# Mutations in an antibody Fv directed at a molybdopterin synthase sulfur carrier subunit

The target was the molybdopterin synthase sulfur carrier subunit from Eubacteriales.

Target sequence: MSGGGCMVTVKIFGVARLRAGTGTFRCDENEVKNIDGLLNRIPNTTRKEAKDLVVLVNGNPAGRHRSLKDGDEVALLAPAGGG

Starting Fv, numbered sequentially along each chain: VH: QVQLVQSGAEVKKPGSSVKVSCKASGGSIIRYGISWVRQAPGQGLEWMGWIILIIDKTNYAQKFQGRVIITADESSNTAYMELNSLKSEDTAVYYCAKQDLFGTPYSDDDVPNYFDIWGQGTMVTVSS VL: DIVLTQTPLSLPVSLGDQASISCRSSQSVDEDDSDNSPHWYLQKPGQSPKLLIYKISNRESGVPDRFSGSGSGTDFTLKISRVEAEDLGVYFCSQVSDNGRFTFGAGTKLELK

Structure prediction before any mutation:
Amino acid sequence: MSGGGCMVTVKIFGVARLRAGTGTFRCDENEVKNIDGLLNRIPNTTRKEAKDLVVLVNGNPAGRHRSLKDGDEVALLAPAGGG
Amino acid sequence: QVQLVQSGAEVKKPGSSVKVSCKASGGSIIRYGISWVRQAPGQGLEWMGWIILIIDKTNYAQKFQGRVIITADESSNTAYMELNSLKSEDTAVYYCAKQDLFGTPYSDDDVPNYFDIWGQGTMVTVSS
Amino acid sequence: DIVLTQTPLSLPVSLGDQASISCRSSQSVDEDDSDNSPHWYLQKPGQSPKLLIYKISNRESGVPDRFSGSGSGTDFTLKISRVEAEDLGVYFCSQVSDNGRFTFGAGTKLELK
């Protein structure tokens, strides 16, 4: 059992939170290696919608290749509300 | 286009507190990471901490934890830095500086982990 | 937290000289995951710092092409091909850690001989 494995906490803000149906979820680091992989795991969210989100890792703007590790906190922000 | 305008210079006694303001114009502070950076006379730049208002999160340099409080108010479009228990070593120019969080997050060329606009600085003098 | 070591701390030049400023980081920057790439700022006398070079080698808008940045791993360099009077001031490198905390180098003062 890899239950002692690495966990990444994801919080979702703005209209993306409403779309996802949840404000938070967790990912196993062994299943999700980087932000690009994380964007495929957002509940009720298409890949196209996910690609528009601003991603912060530990408060740090992050690119798609940013590696994730145990204890990382990811924030997903919708671009300015509908412009 | 975006400007950060800081409050005026302050003279303080040791043991007191100072609160410096940083008002944004030409953009909404909720879209930014706002950092505070100080510079003692003749010295380099020292990052103190940031606030990211949209996620309600602060982060402080270890040296300042317990003494610095960074806040922001969306309605006035203003960030604040309060430094408590002032010592003569806290004499410095205090800058606010911003990151534009809503840049291009999927671009390897423009992940905005840098400060693109700085305030004019606020001199804080701590003397007995 | 990251430690950035700049050398030299003072760089006396004549106008027209080439200048080279080094920034060495305690944390290696991975080519495939470069979110922590360092940046360069210039602080002219009496002014706030201004962004000069972001993400190792990209010039900010309005920065002349005589400025170039390079480097990988832990070693980063800022070069000025021909120093002009407006280039005088203090140059700082900066980097963010994986925990979102920023660090500046101690600065390199570019000054006339």

All structures and effects on binding reported here were computed, not measured in a laboratory.

## VH L101N

VH L101N was predicted to bind far worse than the baseline (the best design so far, here the starting Fv). The CDR-H3 leucine had lightly touched target V54, L56 and P61, whereas asparagine held no steady contact. The pose shifted, and VH W50 and I52 moved from target G59 to P61. A polar amide was probably ill suited to this hydrophobic patch.

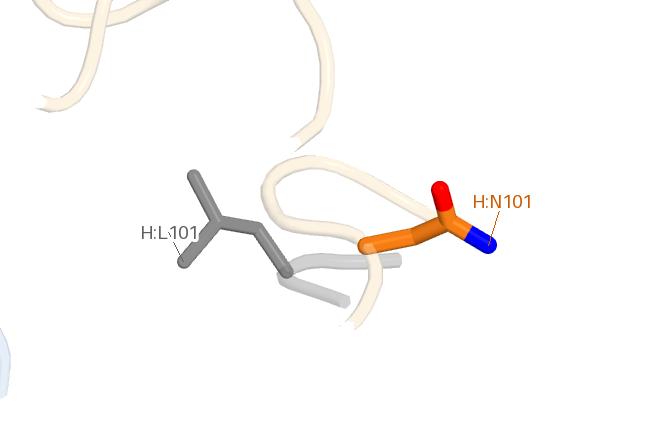
VH L101N, with the old binder overlaid on the new pose (old side chain gray, new orange; target residues, blue in other close-ups, lie too far away to be drawn). These views use one predicted model apiece and draw its polar contacts as dashes; the text follows the consensus of the predictions, so the two can differ.

## VH K57H, D108T, P112N and N113D

According to the structural model, VH K57H, D108T, P112N and N113D together decreased binding. H57 exchanged a salt bridge with target E73 for contacts with N58 and G59, while N112 and D113 largely gave up target P61. T108 reached target L39 and R64, but VH Y106 lost those same partners. The losses apparently outweighed the gains, although no mutation was isolated.

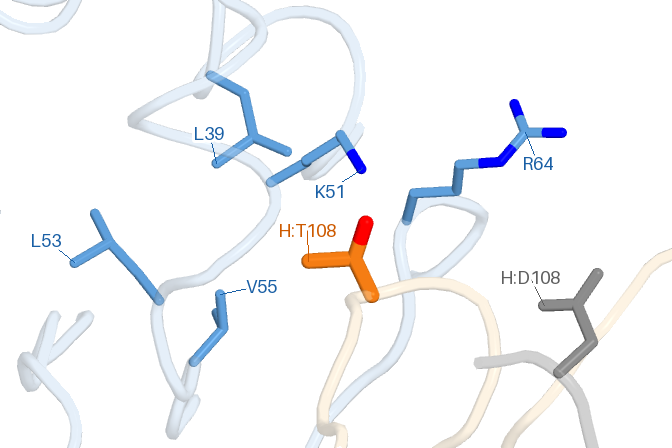
VH D108T near target L39, K51, L53, V55 and R64, with the old binder overlaid on the new pose.

## VH I55R and D108P with VL D33L and D98T

In the presence of VH I55R and D108P with VL D33L and D98T, predicted binding was greatly diminished. The mutant could not be placed reliably on the target. Previously, VH I55 had rested against target F13, VL D33 had hydrogen-bonded to the S67 backbone, and VL D98 had formed a salt bridge with K69. Charging a hydrophobic position or removing acids beside a basic loop could each have contributed.

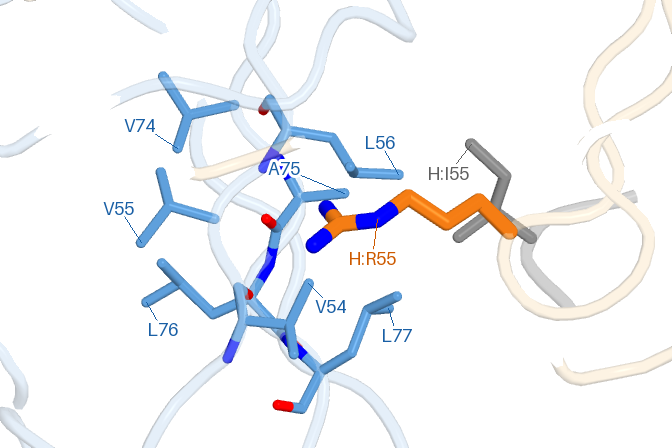
VH I55R near target V54, V55, L56 and V74 to L77, with the mutant overlaid on the earlier pose.

## VH S107D with VL S34G

The mutant carrying VH S107D and VL S34G was expected to bind more strongly, and became the baseline. Neither serine had made steady contact. D107 grazed target R64, G34 remained unengaged, and VH Y106 gained target V55. An acid near the arginine may have been favorable, but these small changes did not fully explain the gain.

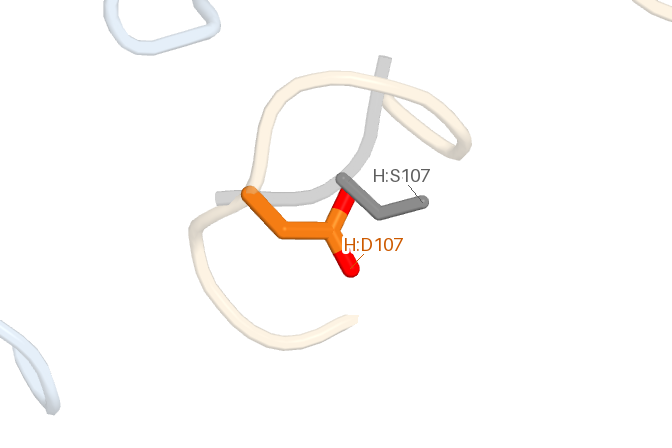
VH S107D, with no target residue near enough to be drawn.

## VH P112L

Following VH P112L, the target was predicted to be bound far less well. The CDR-H3 proline had lain against target P61, and with leucine no dependable pose emerged. Retaining hydrophobicity was evidently insufficient, and the contacts offered no further explanation.

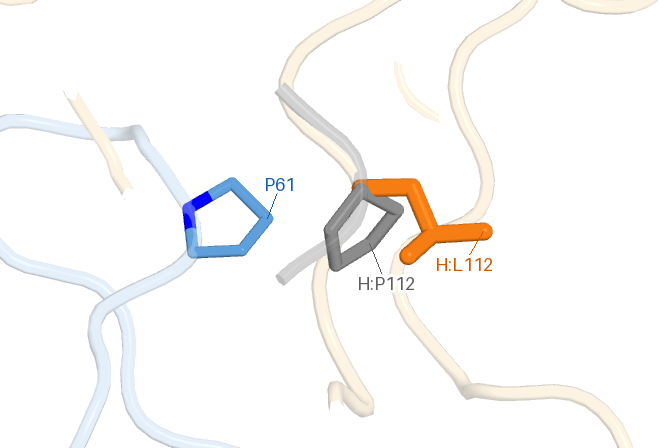
VH P112L beside target P61, with the mutant overlaid on the earlier pose.

## VH Q99R with VL D35S

For VH Q99R with VL D35S, the computed verdict was little difference, and neither was retained. Glutamine had only brushed target P61, whereas the longer arginine hydrogen-bonded to the G59 backbone. VL D35 had contacted target A62 and G63 and formed a salt bridge with R66; serine kept only a hydrogen bond to R66. Gain and loss may have cancelled.

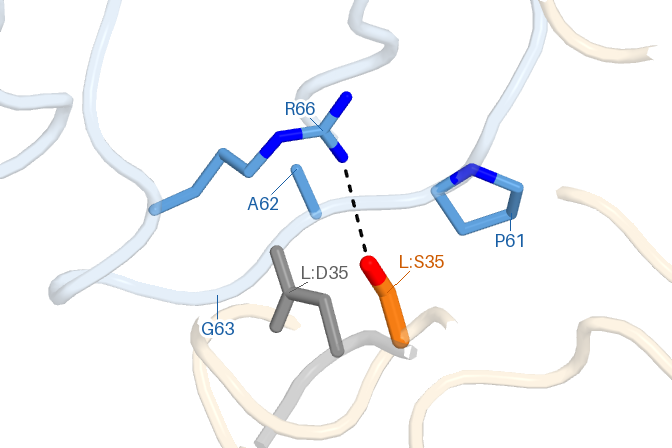
VL D35S beside target P61, A62, G63 and R66.

## VH I54L with VL D32Y, D35M and N99Q

The model indicated that VH I54L with VL D32Y, D35M and N99Q sharply decreased binding. No trustworthy pose was obtained. VH I54 had contacted target L77, while VL D32 and N99 had skimmed H65 and N58, respectively. Methionine could not reproduce the salt bridge from VL D35 to target R66, but the preceding mutant had tolerated that loss, so added bulk or the other mutations may have mattered.

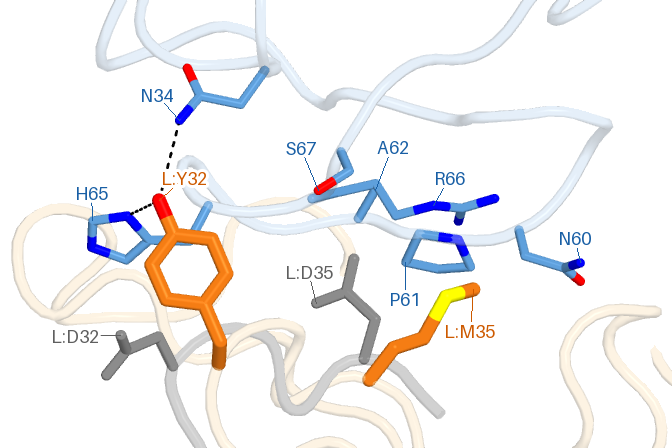
VL D35M and D32Y near target N34, N60, P61, A62, H65, R66 and S67.

## VH Q99L, D107E and D108E with VL G100Y

With VH Q99L, D107E and D108E and VL G100Y present, modelled binding appeared severely diminished. The Fv found no credible placement. VH Q99 and VL G100 had lain at the edge of target P61 and of N58 and N60, respectively. Both glutamates preserved the charge near target R64, so crowding by tyrosine was one plausible cause, though untested on its own.

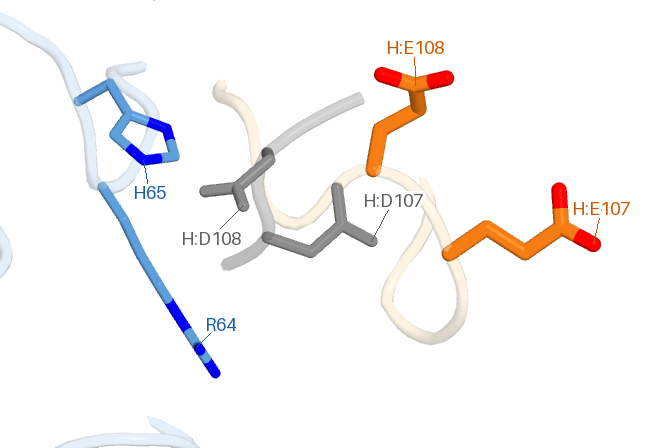
VH D107E and D108E near target R64 and H65, with the mutant overlaid on the earlier pose.

## VH Q99R, T104N and V111I with VL D35S

The combination of VH Q99R, T104N and V111I with VL D35S was expected to bind more strongly, and became the baseline. R99 and S35 again hydrogen-bonded to target G59 and R66. I111 extended the valine's coverage of target P61 and A62 to G63, and VH L101 settled against L56. Since Q99R and D35S had been neutral as a pair, the gain presumably required V111I, T104N or both. Of these, only I111 made steady contact.

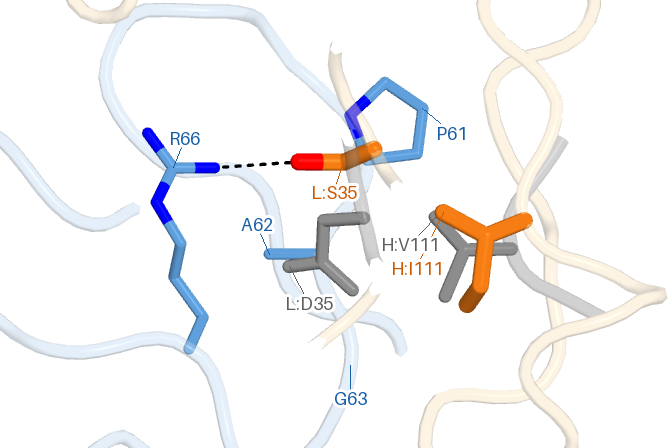
VH V111I and VL D35S beside target P61, A62, G63 and R66.

## VH P105G

After VH P105G, the target was predicted to be bound less well. Proline had lain against target V55 and G63 and shared a backbone hydrogen bond with R64. Glycine kept none of these, and VH L101 and Y106 lost target L56 and K51, respectively. The ring probably both supplied a packing surface and stiffened CDR-H3.

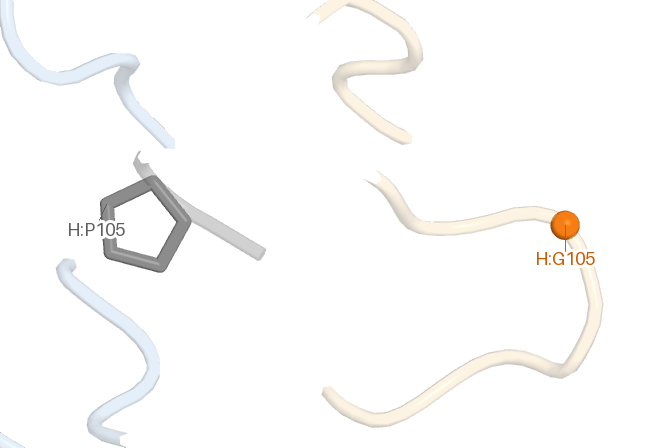
VH P105G, with the old binder overlaid on the new pose and no target residue near enough to be drawn.

## VH R99Q with VL P38I

VH R99Q with VL P38I drew a prediction of essentially no difference, and the baseline stood. Glutamine lost the hydrogen bond to target G59 and merely grazed N60 and P61, while VL position 38 made no steady contact in either form. VH Y106 gained contacts with target D36 and R64, perhaps compensating. The arginine thus seemed dispensable in this setting.

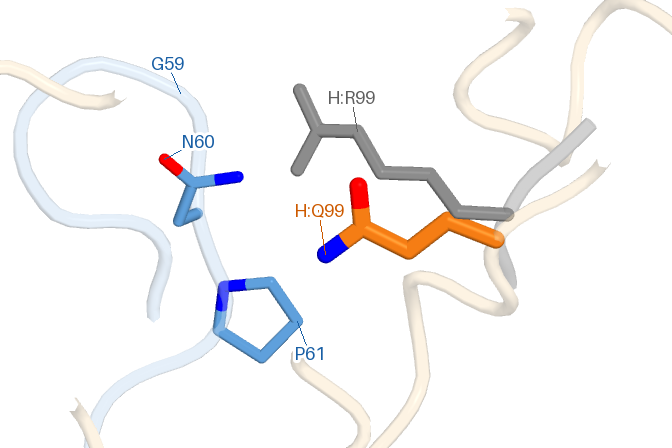
VH R99Q beside target G59, N60 and P61.

## VH L101V with VL D32P

In the structural model, VH L101V with VL D32P left binding about the same, and the pair was not adopted. Valine preserved the contact with target L56, consistent with a preference for aliphatic residues here. VL P32 stayed against target H65 but lost the hydrogen bond to S67, a role that neighboring VL E31 took over.

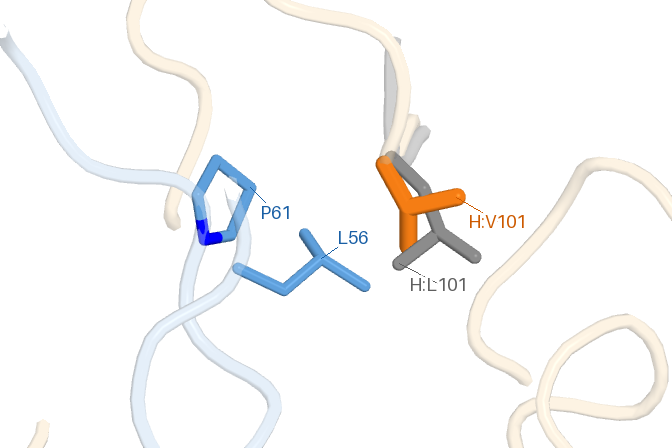
VH L101V beside target L56 and P61.

## VH I30S, R99N and I111V with VL S35D

In the presence of VH I30S, R99N and I111V with VL S35D, predicted binding was much diminished. N99 lost the bond to target G59, V111 no longer reached G63, and S30 only brushed A80. VL D35 regained target A62 and G63 but not its salt bridge to R66. The pose shifted, drawing VH W50 and I52 off target G59. The shorter side chains may have braced this loop less well, although no single cause was established.

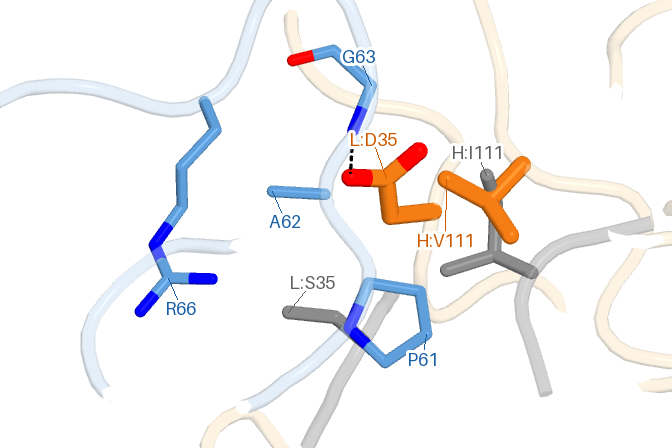
VH I111V and VL S35D beside target P61, A62, G63 and R66.

## VH I52Q and L101Q with VL S35A and V96F

The mutant bearing VH I52Q and L101Q with VL S35A and V96F was expected to bind far more weakly. Q52 stayed on target G59 and added a backbone hydrogen bond, and F96, like valine, contacted N60. However, A35 lost the bond to target R66, and Q101 only skimmed V54 and L56. This echoed L101N and again suggested that an amide suited the patch poorly, though the other mutations may have contributed.

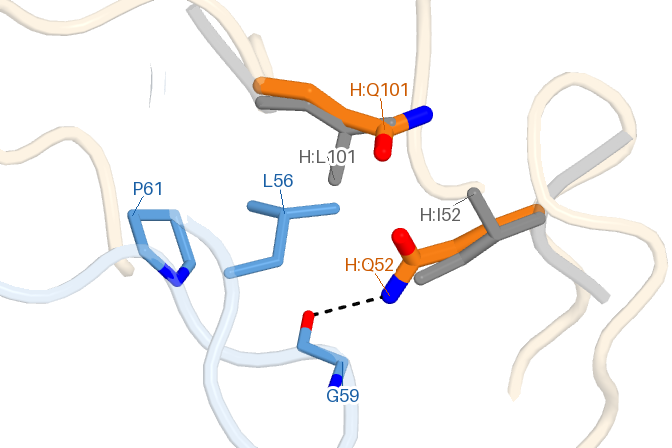
VH I52Q and L101Q near target L56, G59 and P61.

## VH P112R

Following VH P112R, the target was predicted to be bound better, and this mutant became the baseline. Arginine touched target P61 more lightly than proline had, but VH L101 gained P61 and VH Y106 gained D36. The benefit may therefore have come indirectly, through resettling of CDR-H3. The contacts did not explain why arginine succeeded where leucine, in an earlier baseline, had failed.

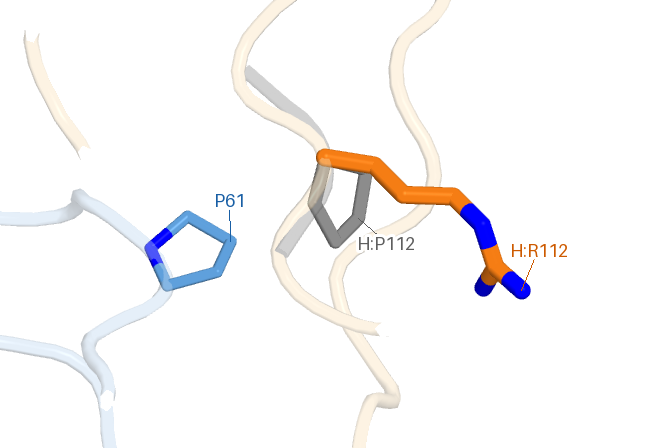
VH P112R beside target P61.

## VH I55Y and N113W

For VH I55Y with N113W, the computed verdict was weaker binding. Y55 kept the isoleucine's contacts with target F13 and A75 and added a hydrogen bond to E73. W113 retained the bond to the target P61 backbone and also lay against that residue. Meanwhile, VH L101 lost target P61 and VH I111 lost G63, suggesting that aromatic bulk displaced useful neighbors.

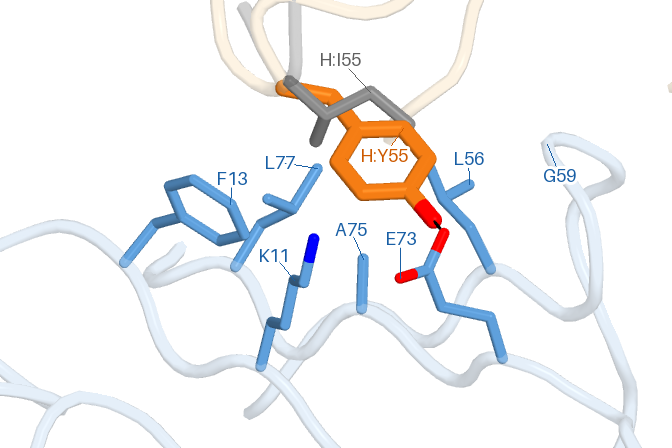
VH I55Y among target K11, F13, L56, G59, E73, A75 and L77.

## VH R99E with VL D32L, D33M and V96T

According to the model, VH R99E with VL D32L, D33M and V96T decreased binding. E99 lost the hydrogen bonds to target G59 and N60. L32 moved from target H65 to R66 and M33 did the reverse, while T96 remained on N60. The VL D98 salt bridge to target R66 and the VH N113 bond to P61 also disappeared. Weakening of this polar network probably accounted for the decline.

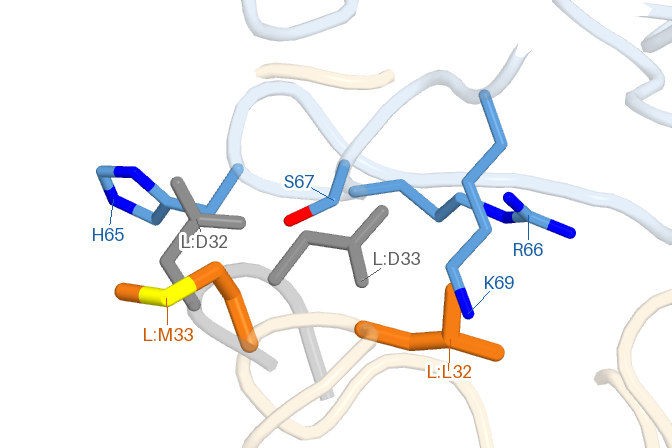
VL D33M and D32L near target H65, R66, S67 and K69, with the old binder overlaid on the new pose.

## The final design and the preferences of the target

The best design carried VH Q99R, T104N, S107D, V111I and P112R with VL S34G and D35S. It was predicted to bind far better than the starting Fv, with a confidently modelled interface.

Final sequence: VH: QVQLVQSGAEVKKPGSSVKVSCKASGGSIIRYGISWVRQAPGQGLEWMGWIILIIDKTNYAQKFQGRVIITADESSNTAYMELNSLKSEDTAVYYCAKRDLFGNPYDDDDIRNYFDIWGQGTMVTVSS VL: DIVLTQTPLSLPVSLGDQASISCRSSQSVDEDDGSNSPHWYLQKPGQSPKLLIYKISNRESGVPDRFSGSGSGTDFTLKISRVEAEDLGVYFCSQVSDNGRFTFGAGTKLELK

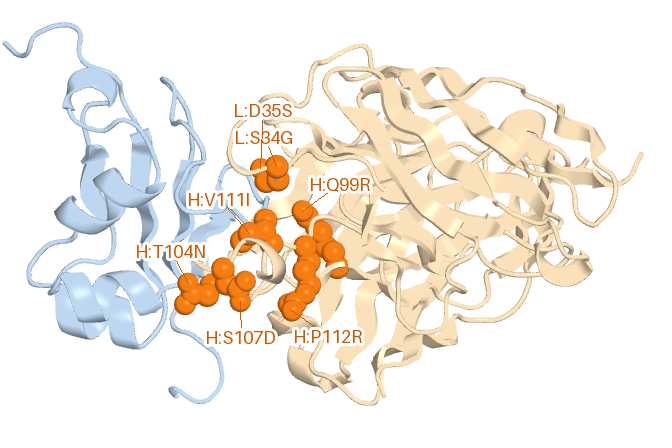
The final complex, with the target pale blue, the binder pale orange and side chains differing from the start as orange spheres.

On the target's strands, the predictions favored hydrophobic partners: VH I55 against F13 and A75, leucine or valine at VH 101 against L56, and VH F102 against V54, L77 and P79. At the margins, VH K57 paired with target E73, and VH Y106 spanned D36, L39, K51 and R64. F102 and Y106 were never mutated, so their importance was inferred from contacts alone.

Along the target loop from N58 to R66, the predictions favored close packing combined with hydrogen bonds. VH W50 and I52 covered target G59, the rigid VH P105 met V55, G63 and R64, and VH I111 covered P61 to G63. VH N113, VL S97 and VH R99 supplied hydrogen bonds, although glutamine was tolerated at VH 99. The acidic VH D108 and VL D98 paired with target R64 and R66, and arginine was the best residue tried at VH 112.

The predictions disfavored asparagine at VH 101, glycine at VH 105 and leucine at VH 112, each tested alone. Less certainly, because the mutations came in groups, they argued against aromatic bulk at VH 55 and 113 and against replacing several CDR-L1 acids with hydrophobic residues. New contacts brought no assured predicted benefit when neighboring residues lost theirs.